Interviewer: The target is a Barstar (barnase inhibitor) domain-containing protein from Zobellella, possibly just one domain of it: MTDTELTLLLKTGPARLCCLAPDAQLALELAATRLRLDFYPVDFGEVDSKAACLTQLAAALGLPDWFGHNWDALSDALTELGRPGGRGMVLCLQQVEPFACREHPSWLTLLDIMEETADYWGPQQPFWCVILSTSPALLSVPVLANH

The starting design is a 94-residue minibinder: NNFNTPEEVERLVEEAIKEILKKTKKSKGAREKMKKFAVEKVDEWAEEGWSPKAFERLAEVSKELIEETDSEFTKLVFQMFITLAGFAIADILN

A model of the two together, with the target as the first chain:
């Protein structure tokens, strides 16, 4: 995907769960900055369990002390981040493959939550979940189609 | 436009780099501040009426200057300028 296509996607496309090549991180960050979308990088490199995943996401998103460290709590927290007057966000997950392979049921649950969150936020305040990987099919992440 | 000469583009790039590095000073959140300032600088140049050719020159100068520095922070800002020049050209042509 070219830099032009990336900016157009973030500006006009419906927010979604998607995959980009790892070398697109800088362009994604800059495109988000240009569009005034909040950018949250999350490194899964040391994530080896459901509990570590939830802890890593809570830290990256700055979730409050009442965060319950379970999937329902994560879903509620992501919903609450969609405050009135916000312009939207990009949640950028990287180094996900070890966790996705070793804890595959948890990985699929996470993807479901991300898709549900994107649907909930709506078009006025987009929620993007972008996974940086060369292996989208192995991660069960939709491949972006050029339309 | 008066931004077409290679020498003027190079001077503006060098001035912008110095300004950005001064404002960030390797502080906490330096990468985030660099992104904001680099975006603001390119937006200012677009608002001043830079042509696609001027932005092509921005990218060319930035690629050259990357090879002349050992500073990882300076290289990062040049990489940002290369990417942002591409966005600016696309905005003008579309």
């Amino acid at each position: 995907m070219t830099d032009t296509e990336l900016t157009l996607l973030l500006k006009t496309g419906p927010a979604r769960l998607c995959c980009l090549a790892p070398d697109a991180q800088l362009a994604l960050e800059l495109a988000a900055t240009r569009l005034r979308l909040d950018f949250y990088p999350v490194d899964f490199g040391e994530v080896d369990s459901k509990a570590a995943c939830l802890t890593q996401l809570a830290a990256a998103l700055g979730l409050p002390d009442w965060f319950g460290h379970n999937w329902d709590a994560l879903s509620d927290a992501l919903t609450e981040l969609g405050r009135p007057g916000g312009r939207g966000m990009v949640l950028c997950l990287q180094q996900v493959e070890p966790f996705a392979c070793r804890e595959h049921p948890s990985w699929l649950t996470l993807l479901d939550i991300m898709e549900e969150t994107a649907d909930y936020w709506g078009p006025q305040q987009p929620f993007w979940c972008v996974i940086l990987s060369t292996s989208p099919a192995l991660l069960s992440v939709p491949v972006l189609a050029n339309h | 436009n008066n931004f077409n000469t290679p020498e003027e583009v190079e001077r503006l790039v060098e001035e912008a780099i110095k300004e950005i590095l001064k404002k960030t000073k390797k502080s906490k959140g330096a990468r985030e501040k660099m992104k904001k300032f680099a975006v603001e600088k390119v937006d200012e140049w677009a608002e001043e009426g830079w042509s696609p050719k001027a932005f092509e020159r921005l990218a060319e100068v930035s690629k050259e200057l990357i090879e002349e520095t050992d500073s990882e922070f300076t290289k990062l800002v040049f990489q940002m300028f290369i990417t942002l020049a591409g966005f600016a050209i696309a905005d003008i042509l579309n």

How does it sit?

Designer: Every structure and change in binding here is computed by a model, not measured. The binder's helix 4 lays M80, T83, L84 and F87 over a helical target patch around L30, with A90 against target T4 and D91 forming a salt bridge to target R34. From helix 2, R31 and K35 pair with target E29, while V39 rests on target T33 and R34.

Interviewer: The first step is M80V. The methionine lies against target L26 and L30. Does predicted binding drop?

Designer: Yes, it drops, and the model cannot place the binder reliably. Valine is shorter and less flexible, so it probably cannot reach those leucines. The starting design remains the current lead.

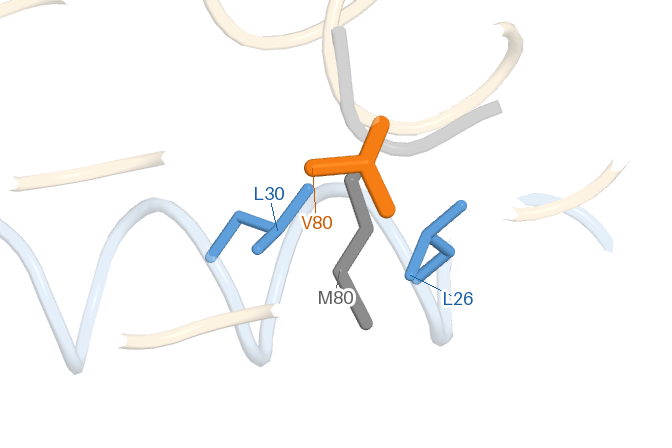
M80V beside target L26 and L30, with the old side chain gray, the new one orange and target residues blue. Each close-up shows one of several predicted models, with close polar atoms joined by dashes; the text follows the consensus of the predictions, so the two can differ.

Interviewer: Next come R31Q and K36R in helix 2. R31 pairs with target E29, and K36 grazes target T33. Are they likely to hurt?

Designer: Yes, they likely hurt a great deal, leaving no dependable pose. Neutral glutamine cannot form the salt bridge, a plausible cause, though the swaps aren't tested separately.

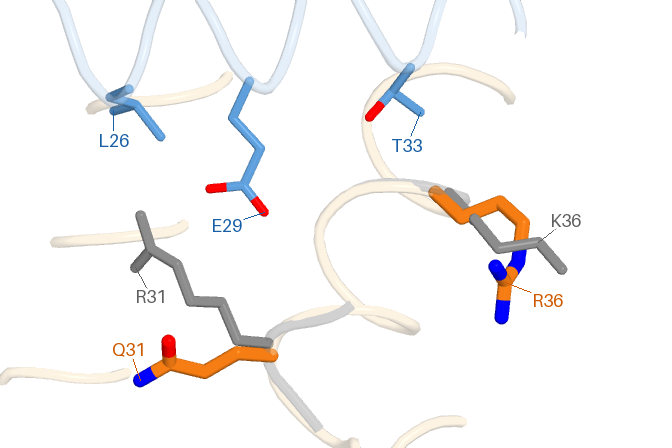
R31Q and K36R with target L26, E29 and T33.

Interviewer: F87 covers target D3, L30, A31 and R34. Does F87E do anything to binding?

Designer: Yes, it sharply weakens predicted binding, and the placement becomes uncertain. Glutamate probably fails because it replaces a broad nonpolar ring with a charge beside target L30 and A31.

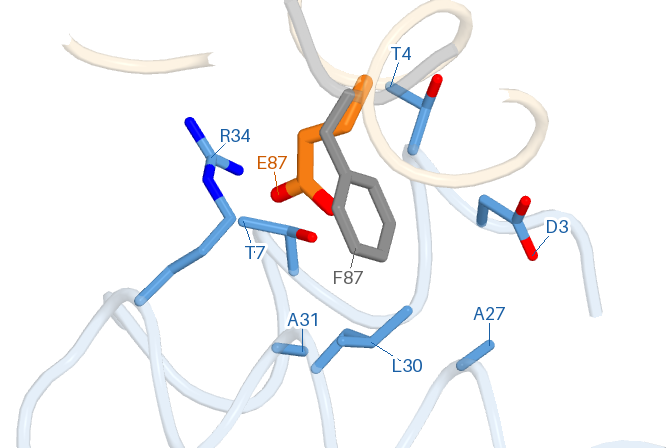
F87E, laid onto the earlier design's pose, with target D3, L30, A31 and R34.

Interviewer: Judge D43N with D91G. D43, in helix 2, only brushes target R34, while D91 bridges to it. Does binding fall?

Designer: Yes, the prediction falls steeply, with no trustworthy pose. Both acids near that arginine disappear, and glycine may also loosen helix 4.

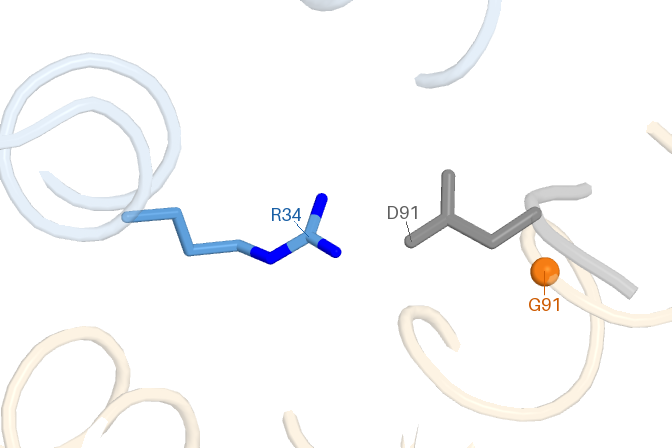
D91G, laid onto the earlier design's pose, with target R34.

Interviewer: Would E68K with T83I hurt? E68, in helix 3, has no lasting target contact, and T83 meets target A27 and L30.

Designer: No, they should help, and this becomes the current lead. I83 keeps those contacts and adds target L26, while K68 stays out of the interface. Trading a hydroxyl for more hydrocarbon suits this greasy patch, although the gain belongs to the pair.

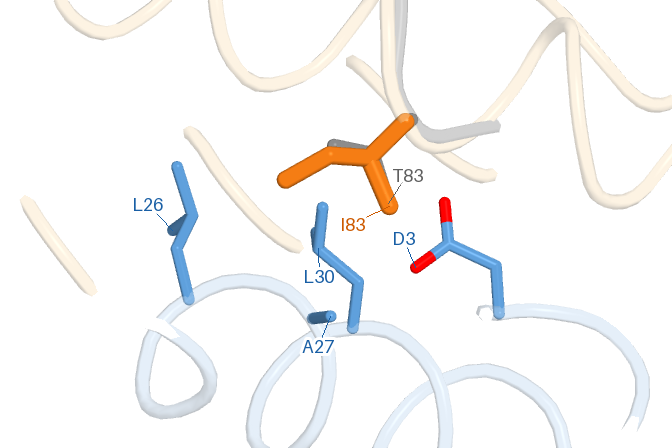
T83I with target L26, A27 and L30.

Interviewer: Does F87H, at the ring over target L30 and A31, change anything?

Designer: Yes, it weakens modelled binding, so the current lead stands. Histidine keeps the ring's contacts and adds a hydrogen bond to target T7, and binder D43 gains a salt bridge to target R34. Those additions apparently don't compensate for a smaller, more polar ring.

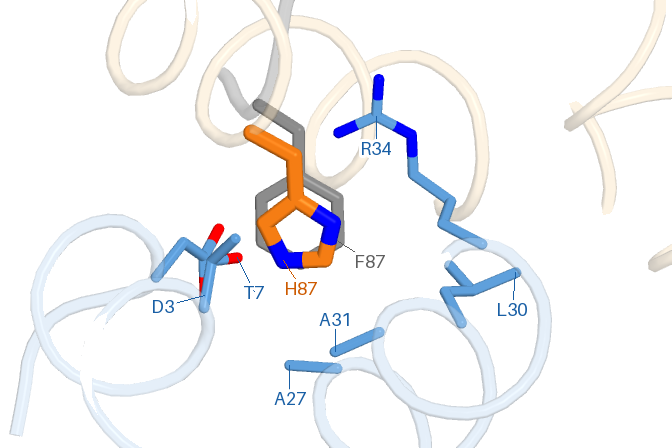
F87H with target D3, T7, L30, A31 and R34.

Interviewer: Take K33E in helix 2 with F73W in helix 4. Neither original residue touches the target consistently. Does binding drop?

Designer: No, it climbs in the prediction, and both swaps join the current lead. Neither new residue makes steady contact either, so the interface doesn't explain the gain.

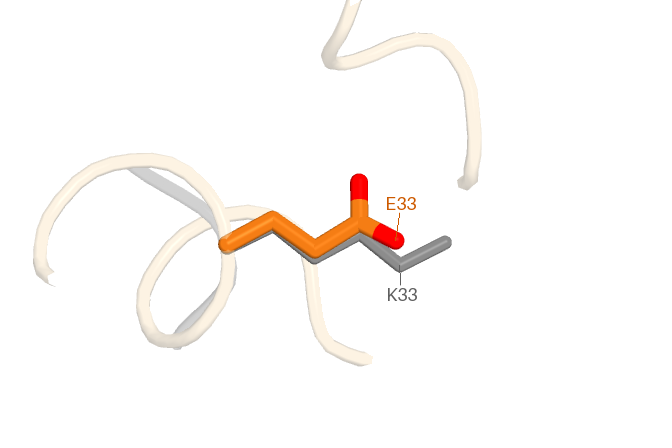
The binder's K33E, with no target residue close enough to draw.

Interviewer: Are R31K and F87L likely to hurt? The arginine pairs with target E29, and the ring spans target D3, L30, A31 and R34.

Designer: Yes, they likely do, and neither is kept. K31 loses the salt bridge, and L87 no longer reaches target R34. Binder K35 loses its packing against target E29, as does binder L76 against target L26. Meanwhile binder D43, A90 and D91 pick up target R34, T7 and K11, respectively. The shorter side chains may let the binder shift to a poorer fit.

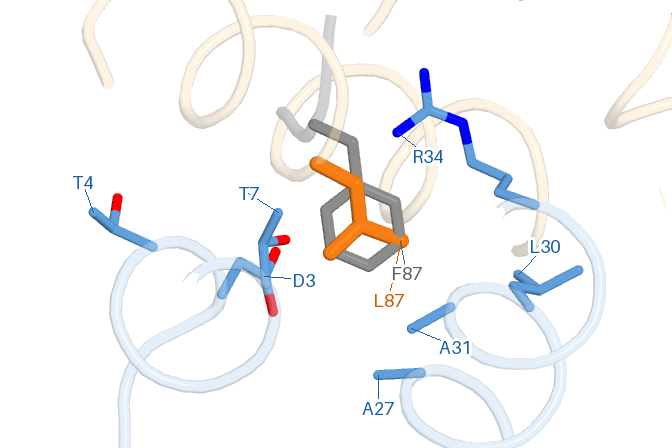
F87L with target D3, L30, A31 and R34.

Interviewer: K35 lies along target E29 and L30 and bridges to the glutamate, while F87 covers the patch by target A31. Does K35S with F87I do anything?

Designer: Yes, it greatly weakens predicted binding, and no pose is convincing. Serine gives up lysine's charge and reach, and isoleucine lacks the flat ring. Either loss could be responsible.

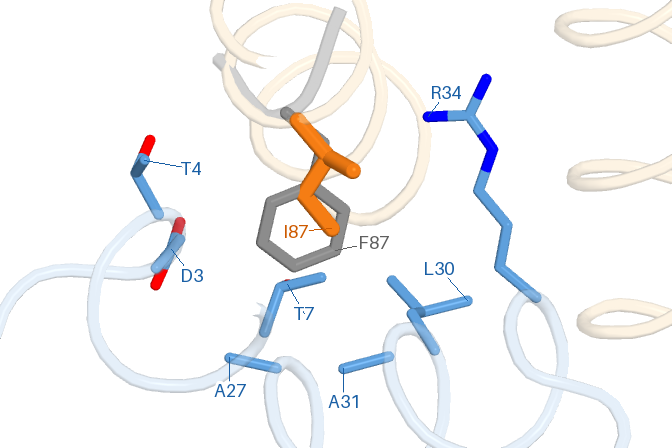
F87I with target L30, A31 and R34.

Interviewer: Judge L84D with N94Y. L84 nestles against target L30 and R34, and the terminal N94 skims target T4. Does binding suffer?

Designer: Yes, severely in the model, which finds no reliable placement. I suspect the cost of burying aspartate against a leucine, even with an arginine nearby, but the tyrosine could contribute.

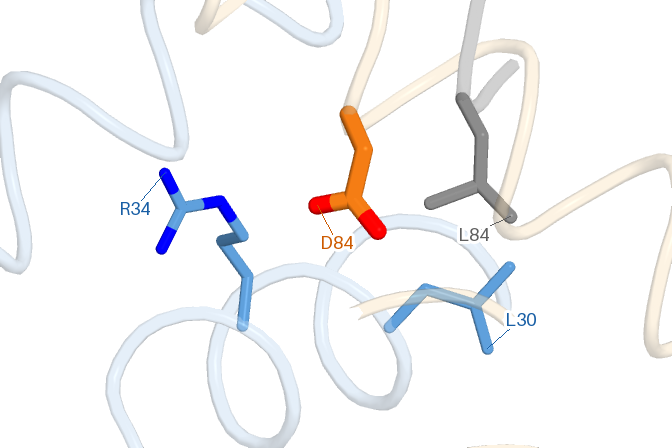
L84D with target L30 and R34.

Interviewer: A90 sits against target T4. Would A90G hurt?

Designer: No, the interaction probably stays about the same, and the current lead keeps alanine. Glycine has only faint contact with target T4, suggesting that the methyl group contributes little.

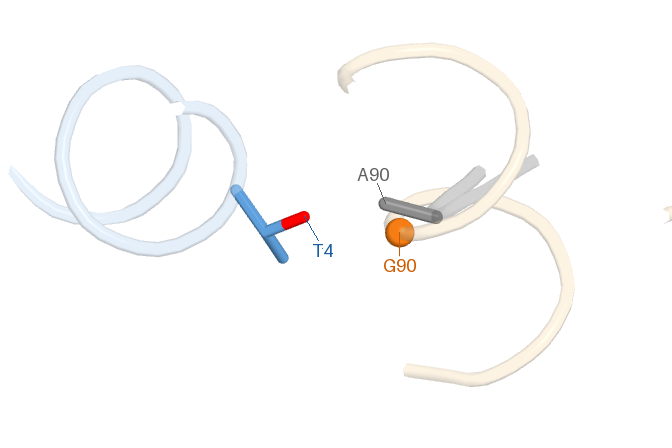
A90G with target T4.

Interviewer: Q79, in helix 4, just brushes target L26. Does Q79F matter?

Designer: Yes, it weakens predicted binding and is set aside. The ring's contact with that leucine is equally marginal, so it brings no evident packing benefit. The contacts don't show why it does worse.

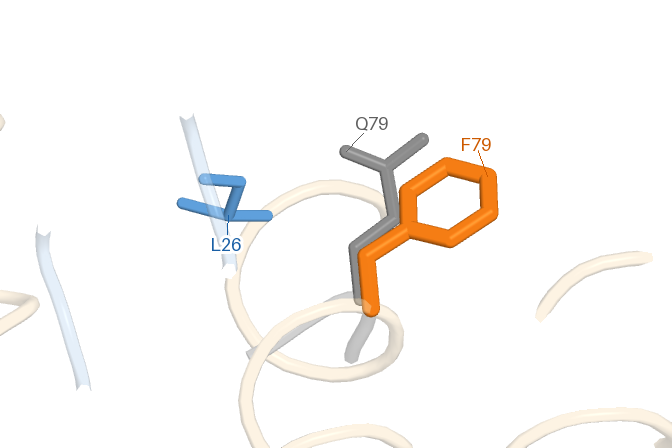
Q79F with target L26.

Interviewer: Now P52V, in helix 3, where the proline has no steady target contact. Does binding drop?

Designer: No, it is predicted to climb, giving a new current lead. Valine also stays off the target. Replacing proline might alter how the binder's helices settle, but that is conjecture.

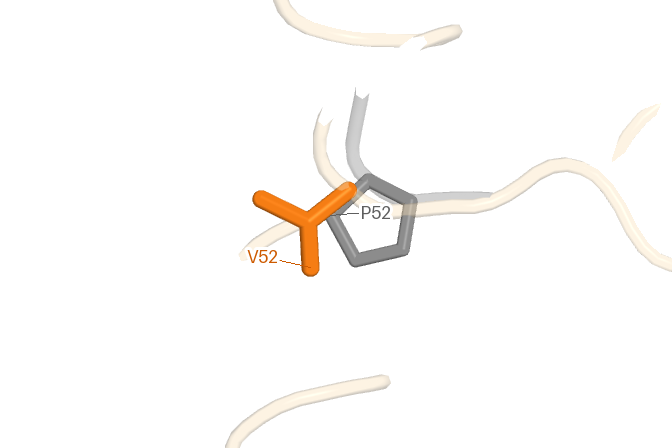
P52V, with no target residue close enough to draw.

Interviewer: I83 meets target L26, A27 and L30, and D91 pairs with target R34. Is I83T with D91L likely to hurt?

Designer: Yes, it likely hurts badly, and the pose is no longer dependable. Threonine offers less nonpolar surface, and leucine cannot make the salt bridge. The starting design held its pose with T83, so I suspect D91L or the combination.

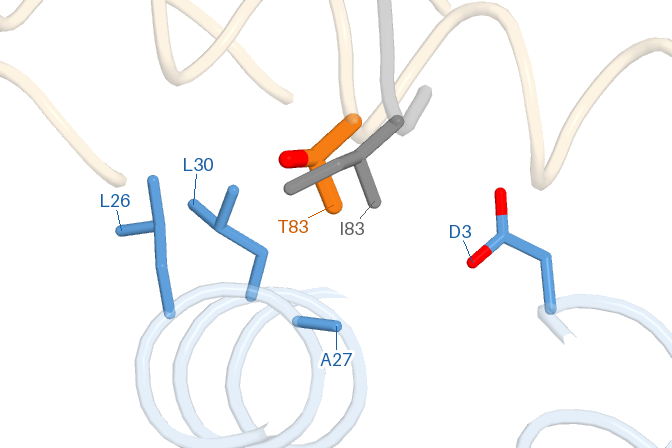
I83T with target L26, A27 and L30.

Interviewer: Does D91S alone, at that bridge to target R34, do anything?

Designer: Yes, it weakens modelled binding, so aspartate stays. Serine makes no lasting target contact. Binder D43 pairs with the arginine instead, but apparently cannot fully replace D91.

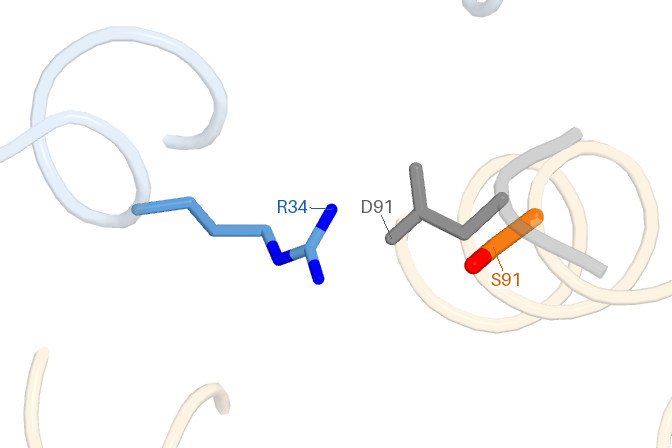
D91S with target R34.

Interviewer: Judge A90Y, replacing the methyl group against target T4. Does binding drop?

Designer: No, the prediction climbs, and this becomes the current lead. Tyrosine keeps target T4 and extends to target E5 and L8, although binder F87 lets go of target D3. With glycine making little difference, the likely explanation is that a large ring covers surface alanine leaves unused.

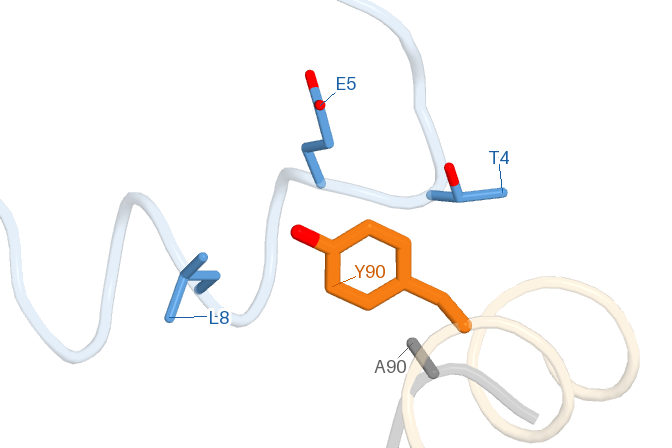
A90Y with target T4, E5 and L8.

Interviewer: Which design is best overall?

Designer: That last one, carrying K33E, P52V, E68K, F73W, T83I and A90Y. Its predicted binding is far better than the starting design's, and the modelled interface is confident. Its sequence is: NNFNTPEEVERLVEEAIKEILKKTKKSKGAREEMKKFAVEKVDEWAEEGWSVKAFERLAEVSKELIEKTDSEWTKLVFQMFIILAGFAIYDILN

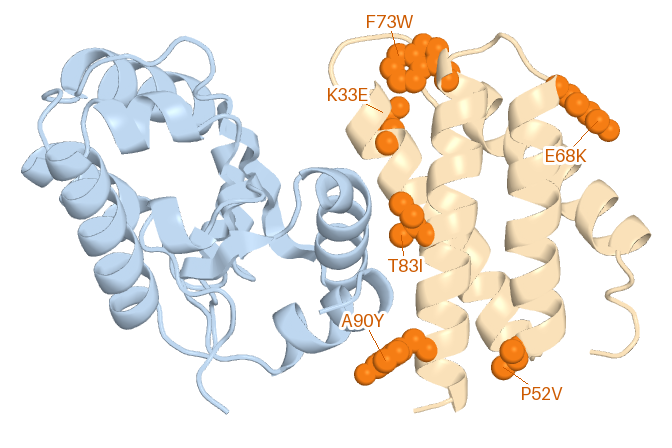
The final complex, with the target pale blue, the binder pale orange and side chains that differ from the start as orange spheres.

Interviewer: What does this target want from a binder?

Designer: The predictions favor a nonpolar helix face over target L26, A27, L30 and A31. On the binder, that means long, flexible M80, hydrophobic I83 and L84, and phenylalanine at 87, where every variant tried did worse. Binder L76 and V39 flank this core, and a large aromatic at 90 extends it toward target T4, E5 and L8.

Around the rim, they favor complementary charges: binder R31 and K35 for target E29, and binder D91 for target R34. The evidence for D91 is the more direct, since the two basic residues only change in paired swaps. Binder E32 sits near target E29, a possible repulsion that remains untested.

The predictions argue against putting acids or shorter side chains in the core, removing the rim's charges, or adding a ring at binder position 79. Swaps away from the interface can also help, for reasons the contacts don't reveal.